Target, a Roadblock/LAMTOR2 domain-containing protein from Pseudomonadota: MPVLQELMDLPGVYGAIEFSCTGELGETRGEIEPDFARILAQMCAANMAIYRMQATGWTQLTGQGGFLPERGFALMTLDHVLMGRDGQAVLAHRAQFDYDLAYRRFNAAIEANP

Starting binder: GKRYKVKPIVPNVDDDVLNDFAELDEFSEEDEVTLNEIPDPYKDKKAFFNFNKGLITAQAIGEDGRAIIKQYEEVD

The two are predicted to dock like this:
Amino acid sequence: MPVLQELMDLPGVYGAIEFSCTGELGETRGEIEPDFARILAQMCAANMAIYRMQATGWTQLTGQGGFLPERGFALMTLDHVLMGRDGQAVLAHRAQFDYDLAYRRFNAAIEANP
Amino acid sequence: GKRYKVKPIVPNVDDDVLNDFAELDEFSEEDEVTLNEIPDPYKDKKAFFNFNKGLITAQAIGEDGRAIIKQYEEVD
Repeated sequence: MPVLQELMDLPGVYGAIEFSCTGELGETRGEIEPDFARILAQMCAANMAIYRMQATGWTQLTGQGGFLPERGFALMTLDHVLMGRDGQAVLAHRAQFDYDLAYRRFNAAIEANP
Repeated sequence: GKRYKVKPIVPNVDDDVLNDFAELDEFSEEDEVTLNEIPDPYKDKKAFFNFNKGLITAQAIGEDGRAIIKQYEEVD
């Protein structure tokens, strides 16, 4: 897992959190309203759980795999991005966000593990 | 960064049932895209992306109200 400050250095990112698999908030970076940060942690954990269940449905409907979010997820609104994986997430301005760099930053340990 | 192309999705249930619920991808088999380009078709939509090893799944709601689902597989 990257250090949270390294996530804050990504283009367009204005907040970063750590969260448990049960939705407990860990460390934060950036000016995130505290109640919002706790809710965001719950939402990120819930998203992982829901999309793992949803992946089963899509696999059955299509007969193909690859729907699991093993390398993360991104939720895009009209103006914002919530991107996360494995206990960390960032909030970013959609217009400035570099998805490729963020993906690589989130997954660097997996890509570098010999 | 890494490049991707659309991976076809083949129905595993009755085609009429799945097509009523979801718009499956149309092939643009020769176009390779980067991860930064994958969101471009969804710029005016709310969209969700799942990342897996060598594969990205995009989901959105189309203008006709059906689900959109596409997969993009990494090219070597």

All structures here are computer models, and every binding outcome is a prediction drawn from them, not a measurement.

## Trial 1

What do F21I, D44L, F51K and Q59M do to the starting binder, the first reference? F21 rests on target W58, D44 grazes L78, and Q59 hydrogen-bonds to Q54 and W58. F51 pairs its backbone with target E70–G72 and packs against R71–A74, M83 and Y103.

Result: The variant is less likely to bind, by the model, and has no reliable pose. Putting a charge on F51's largely nonpolar patch is one plausible cause.

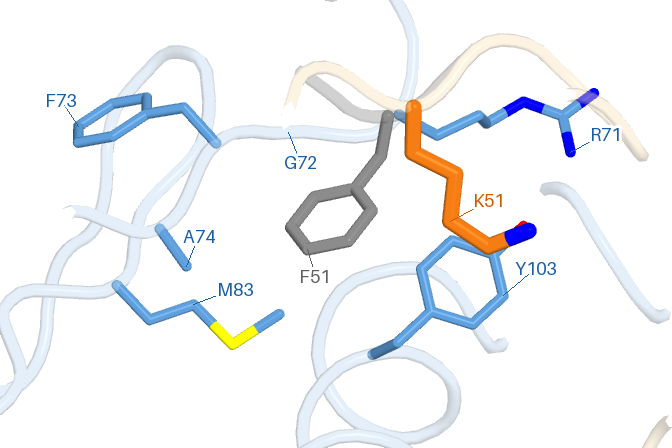
Binder F51K beside target R71–A74, M83 and Y103, with the old side chain gray, the new one orange and target residues blue. The close-ups each come from a single predicted structure, whose polar contacts are dashed; the description keeps to bonds found in a majority of the models.

## Trial 2

How do K2N, N12W, N36W and F51T fare? Binder K2 forms a salt bridge with target E111, N12 hydrogen-bonds to Q60 and L61, N36 bonds to D98–D100, and F51 covers the patch around F73.

Result: Predicted binding is far weaker, with no dependable placement. Bulky tryptophans may crowd polar sites, and threonine probably cannot fill the ring's space.

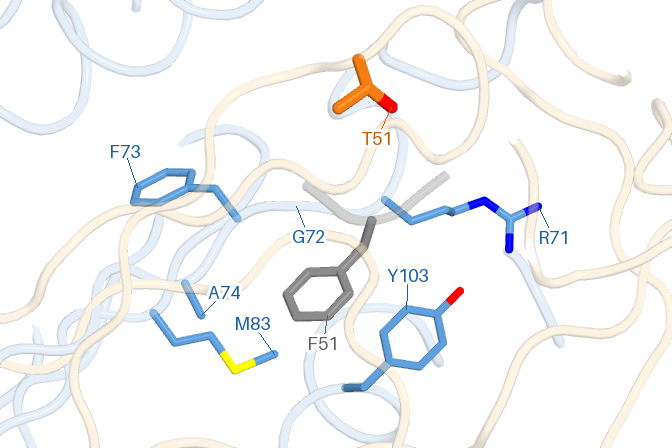
F51T, overlaid on the reference pose, near target F73, M83 and Y103.

## Trial 3

What about V10A with I69L? The backbone of binder V10 hydrogen-bonds to target Q64, while I69 lies against W58 and F67.

Result: The pair is predicted to stabilize the complex greatly and becomes the reference. A10 packs against target T62 and Q64, and L69 keeps W58. Binder N12 loses its bonds to Q60 and L61, but V13 gains T62 and V17 gains L61, suggesting that the loop settles into better nonpolar packing.

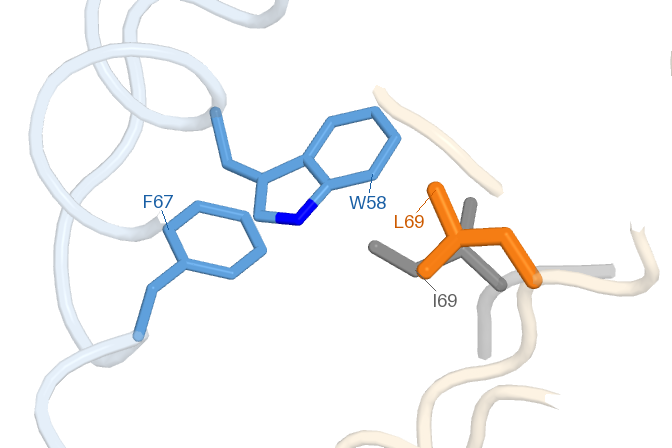
I69L beside target W58 and F67.

## Trial 4

What follows from L35A, N36G, Y42L and L55A? Binder L35 contacts target Y99, D100 and Y103, N36 hydrogen-bonds to D98 and Y99, Y42's backbone bonds to R94, and L55 touches G66.

Result: The predicted effect is strongly negative, and no convincing complex emerges. Every side chain shrinks, probably removing packing, and glycine may loosen the binder's second helix.

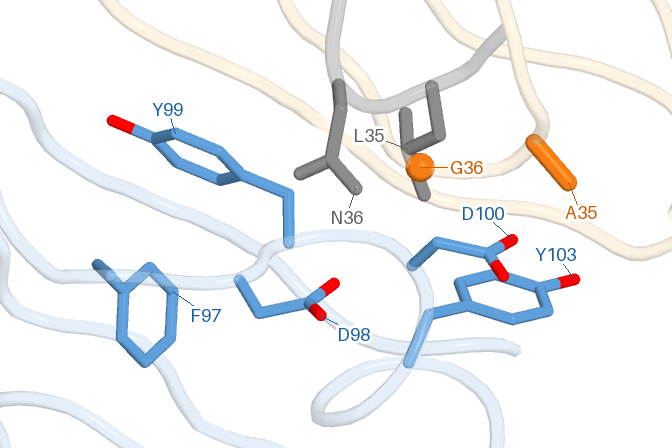
N36G and L35A, overlaid on the reference pose, near target F97–D100 and Y103.

## Trial 5

What happens with A10D and P39T? Binder A10 sits against target T62 and Q64, and P39 against M76 and Y99.

Result: This design is predicted to bind more tightly and takes over as the reference. D10 keeps Q64 and T39 keeps Y99. The backbones of binder residues 35 and 36 gain hydrogen bonds to target D100, perhaps because their helix shifts without the proline.

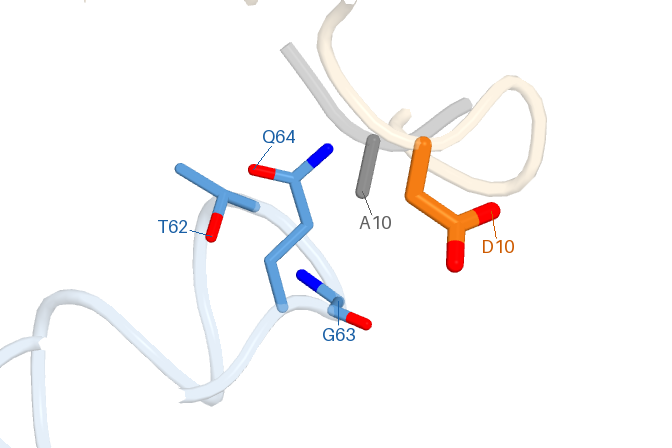
A10D near target T62, G63 and Q64.

## Trial 6

How does the model respond to F21R and F51I? These binder rings cover target W58 and the F73 patch, respectively.

Result: The mutations are predicted to weaken binding. R21 finds no lasting partner. I51 preserves the backbone pairing but loses target F73, A74 and M83, so being nonpolar may not suffice without the ring's reach.

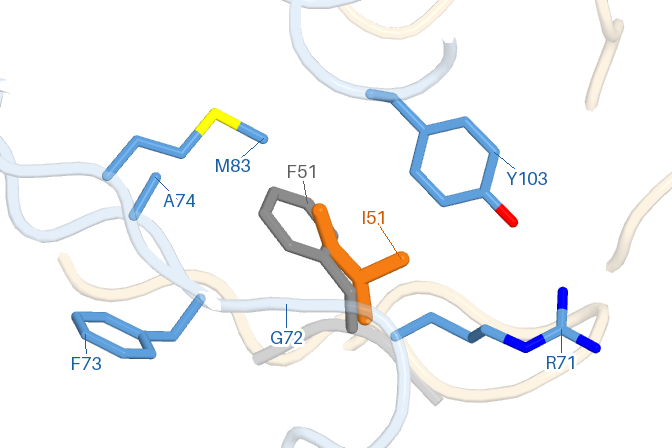
F51I near target R71–A74, M83 and Y103.

## Trial 7

What comes of P8E and L35V? Binder P8 makes a backbone hydrogen bond to target Q64, and L35 meets Y99, D100 and Y103.

Result: By the model, binding is much less likely. E8 only brushes Q64, and the shorter V35 misses Y103. Those losses seem to outweigh a new hydrogen bond from binder T34 to target D100.

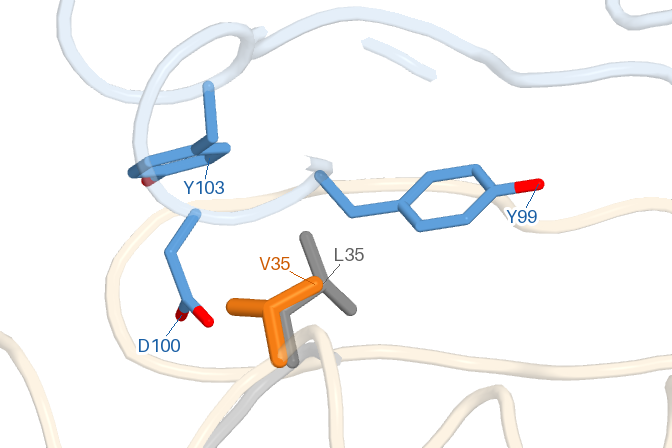
L35V beside target Y99, D100 and Y103.

## Trial 8

What if D10V and L69I restore the starting residues? Binder D10 touches target Q64, and L69 touches W58.

Result: The complex is predicted to be greatly destabilized. I69 regains target F67 and the old hydrogen bonds of binder V10 and N12 return, while V13 loses T62 and V17 loses L61. This mirrors trial 3, suggesting that the packing matters more than those bonds.

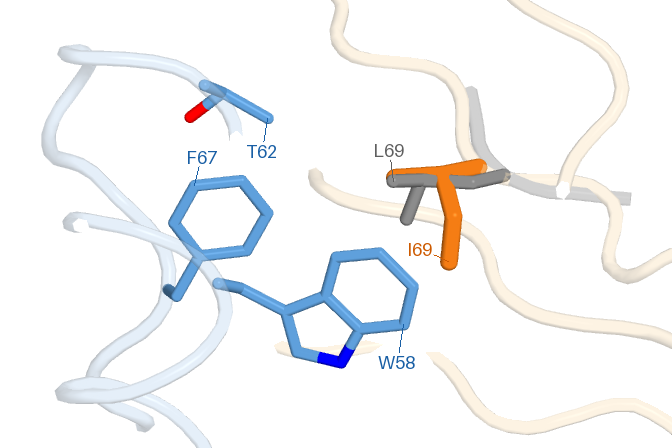
L69I near target W58, T62 and F67.

## Trial 9

What do G1M, L35R, K46V and E73K bring? Binder G1 grazes target R104, L35 contacts Y99, D100 and Y103, K46 skims M76–L78, and E73 has no regular partner.

Result: The predicted effect is positive, making this the reference. R35 still reaches target Y103 and forms a salt bridge with D100, which M1 also touches. V46 and K73 make little or no contact. The bridge may explain the gain, despite nearby positive R104 and binder K2's lost bridge to E111, but no mutation is tested alone.

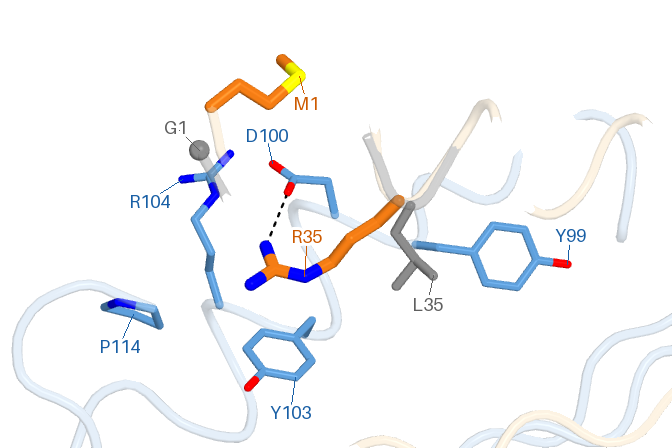
L35R and G1M near target Y99, D100, Y103, R104 and P114.

## Trial 10

Where do F21Y and F49D lead? Binder F21 leans on target W58, while F49 pairs its backbone with A74 and covers M76.

Result: The variant is predicted to bind far more weakly and lacks a trustworthy pose. Aspartate suits neither a strand nor a methionine neighbor, though the added hydroxyl at 21 could contribute.

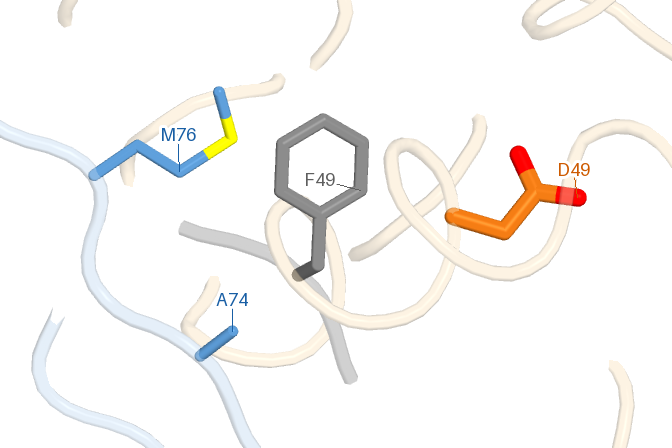
F49D, overlaid on the reference pose, beside target A74 and M76.

## Trial 11

What is the effect of D10P and F48Y? Binder D10 contacts target Q64, and F48 contacts Y51 and L75.

Result: Predicted binding is about unchanged, so the reference stays. P10 adds target T62, and Y48 keeps Y51 while trading L75 for F73. Either ring appears to fit.

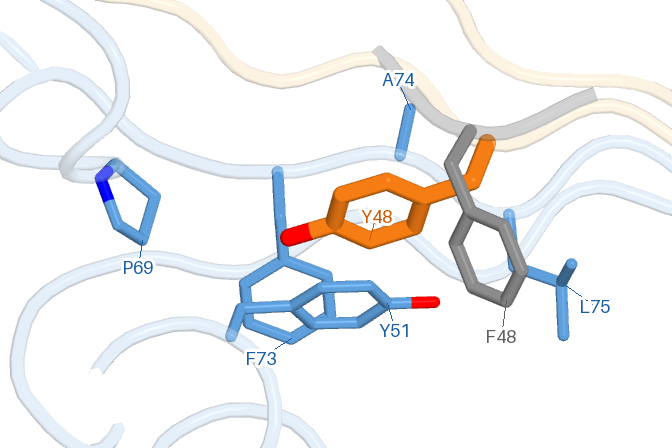
F48Y among target Y51, P69 and F73–L75.

## Trial 12

How do P8Y and N52L play out? Binder P8 now just skims target Q64, and N52 hydrogen-bonds to the backbone of L68.

Result: They are predicted to weaken binding sharply, leaving the pose uncertain. Leucine cannot make that side-chain bond, and removing proline may relax the loop.

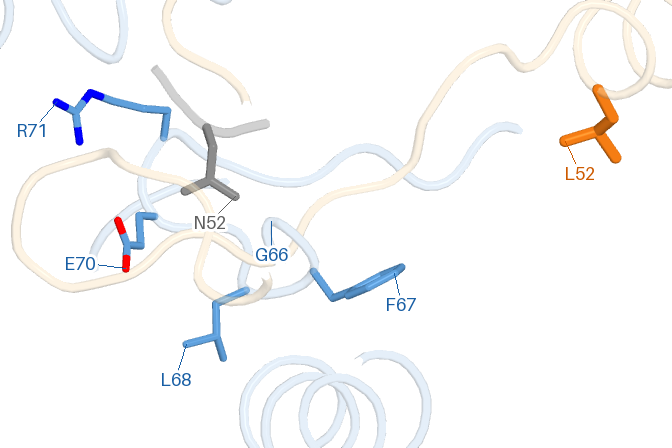
N52L, overlaid on the reference pose, near target G66–L68, E70 and R71.

## Trial 13

What about K7R, F21N, K45N and N52E? Binder K7 hydrogen-bonds to target Q64, F21 covers W58, K45's backbone bonds to R94, and N52 bonds to L68.

Result: The model finds this variant far less likely to bind and cannot place it reliably. N21 gives up an aromatic surface, and E52 might repel target E70.

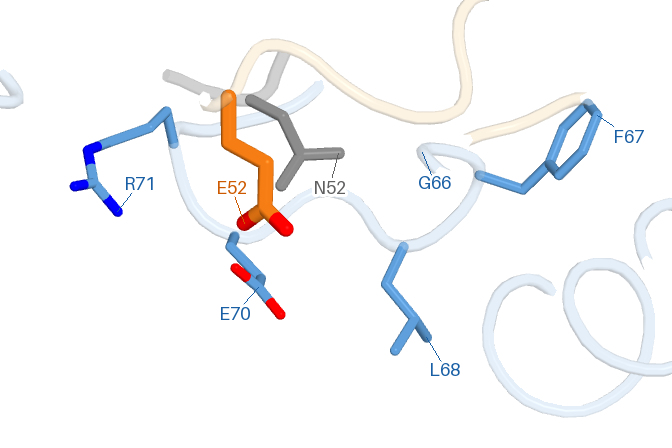
N52E, overlaid on the reference pose, near target G66–L68, E70 and R71.

## Trial 14

What do K45R and F49L do? Binder K45 meets target R94 through its backbone, and F49 pairs with A74 and lies on M76.

Result: The predicted effect is about neutral, and the reference stands. Both positions keep their contacts, presumably because backbone bonds need no particular side chain and leucine still covers M76.

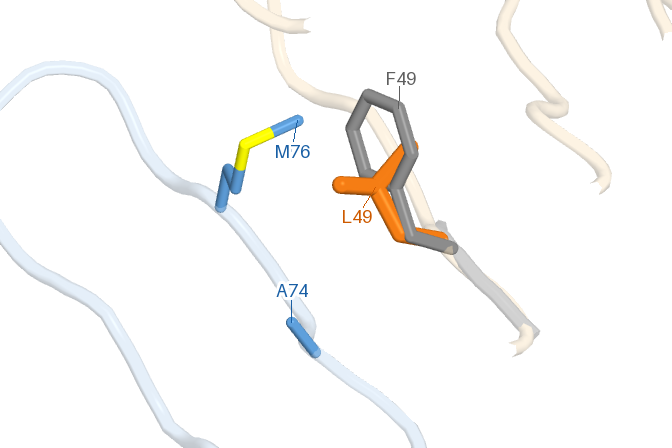
F49L beside target A74 and M76.

## Trial 15

How do F49V and N50L compare? Binder F49 contacts target A74 and M76, while N50 hydrogen-bonds to F67's backbone and touches P69.

Result: Predicted binding barely moves, and neither mutation is kept. V49 retains both contacts. L50 loses the hydrogen bond but packs against target Y51 and P69, possibly an even trade.

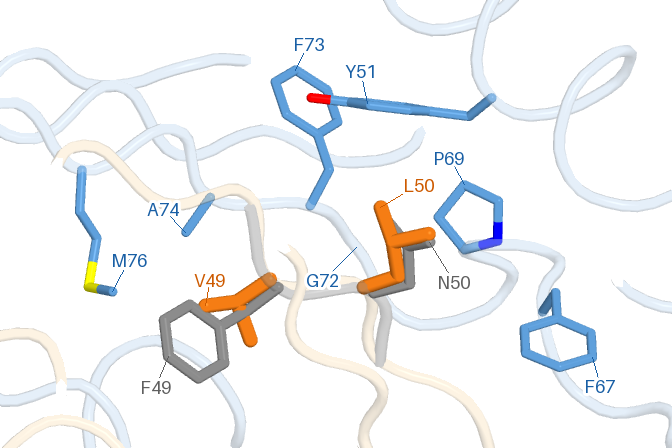
N50L and F49V near target Y51, F67, P69, G72–A74 and M76.

## Trial 16

What happens with N52S and Q59M? Binder N52 hydrogen-bonds to target L68, and Q59 bonds to and rests on W58.

Result: The variant is predicted to bind about as tightly as the reference, which remains. S52 touches target E70 and M59 touches Y51. The lost hydrogen bonds seem dispensable, so size or charge may better explain any harm from leucine or glutamate at 52.

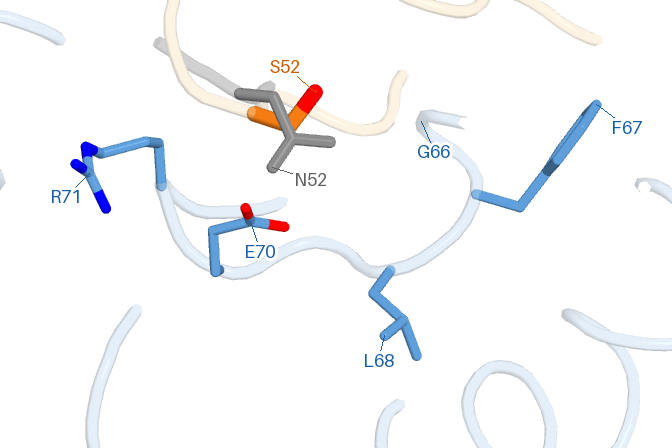
N52S near target G66–L68, E70 and R71.

## The final design

The best design comes from trial 9 and carries G1M, V10D, L35R, P39T, K46V, I69L and E73K. It has a confidently modeled interface and is predicted to bind far more tightly than the start.

Final binder: MKRYKVKPIDPNVDDDVLNDFAELDEFSEEDEVTRNEITDPYKDKVAFFNFNKGLITAQAIGEDGRAILKQYKEVD

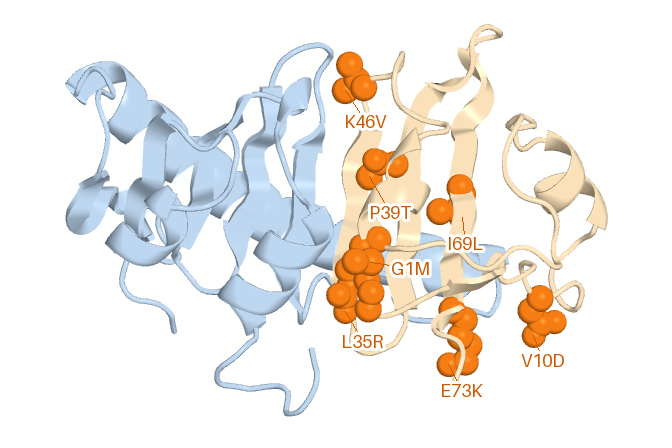
The final complex, with the target pale blue, the binder pale orange and the mutated side chains as orange spheres.

## What does this target want?

Since mutations always come in groups, preferences at single positions are inferences. The predictions favor a binder strand at 47–51 that pairs with the target's backbone between E70 and M76. Along it, they favor phenylalanine at 51, an aromatic ring at 48 and a nonpolar residue at 49, followed by a small polar residue at 52.

Near target W58, L61 and T62, they favor packing by binder F21, V13, V17 and L69, with alanine, aspartate or proline at 10. On the binder's helix, they favor a long side chain at 35 that reaches target Y103, such as arginine bridging to D100, alongside N36 and T39.

The models argue against replacing F21, F51 or P8, shortening residue 35, placing aspartate at 49 or leucine or glutamate at 52, and combining V10 with I69.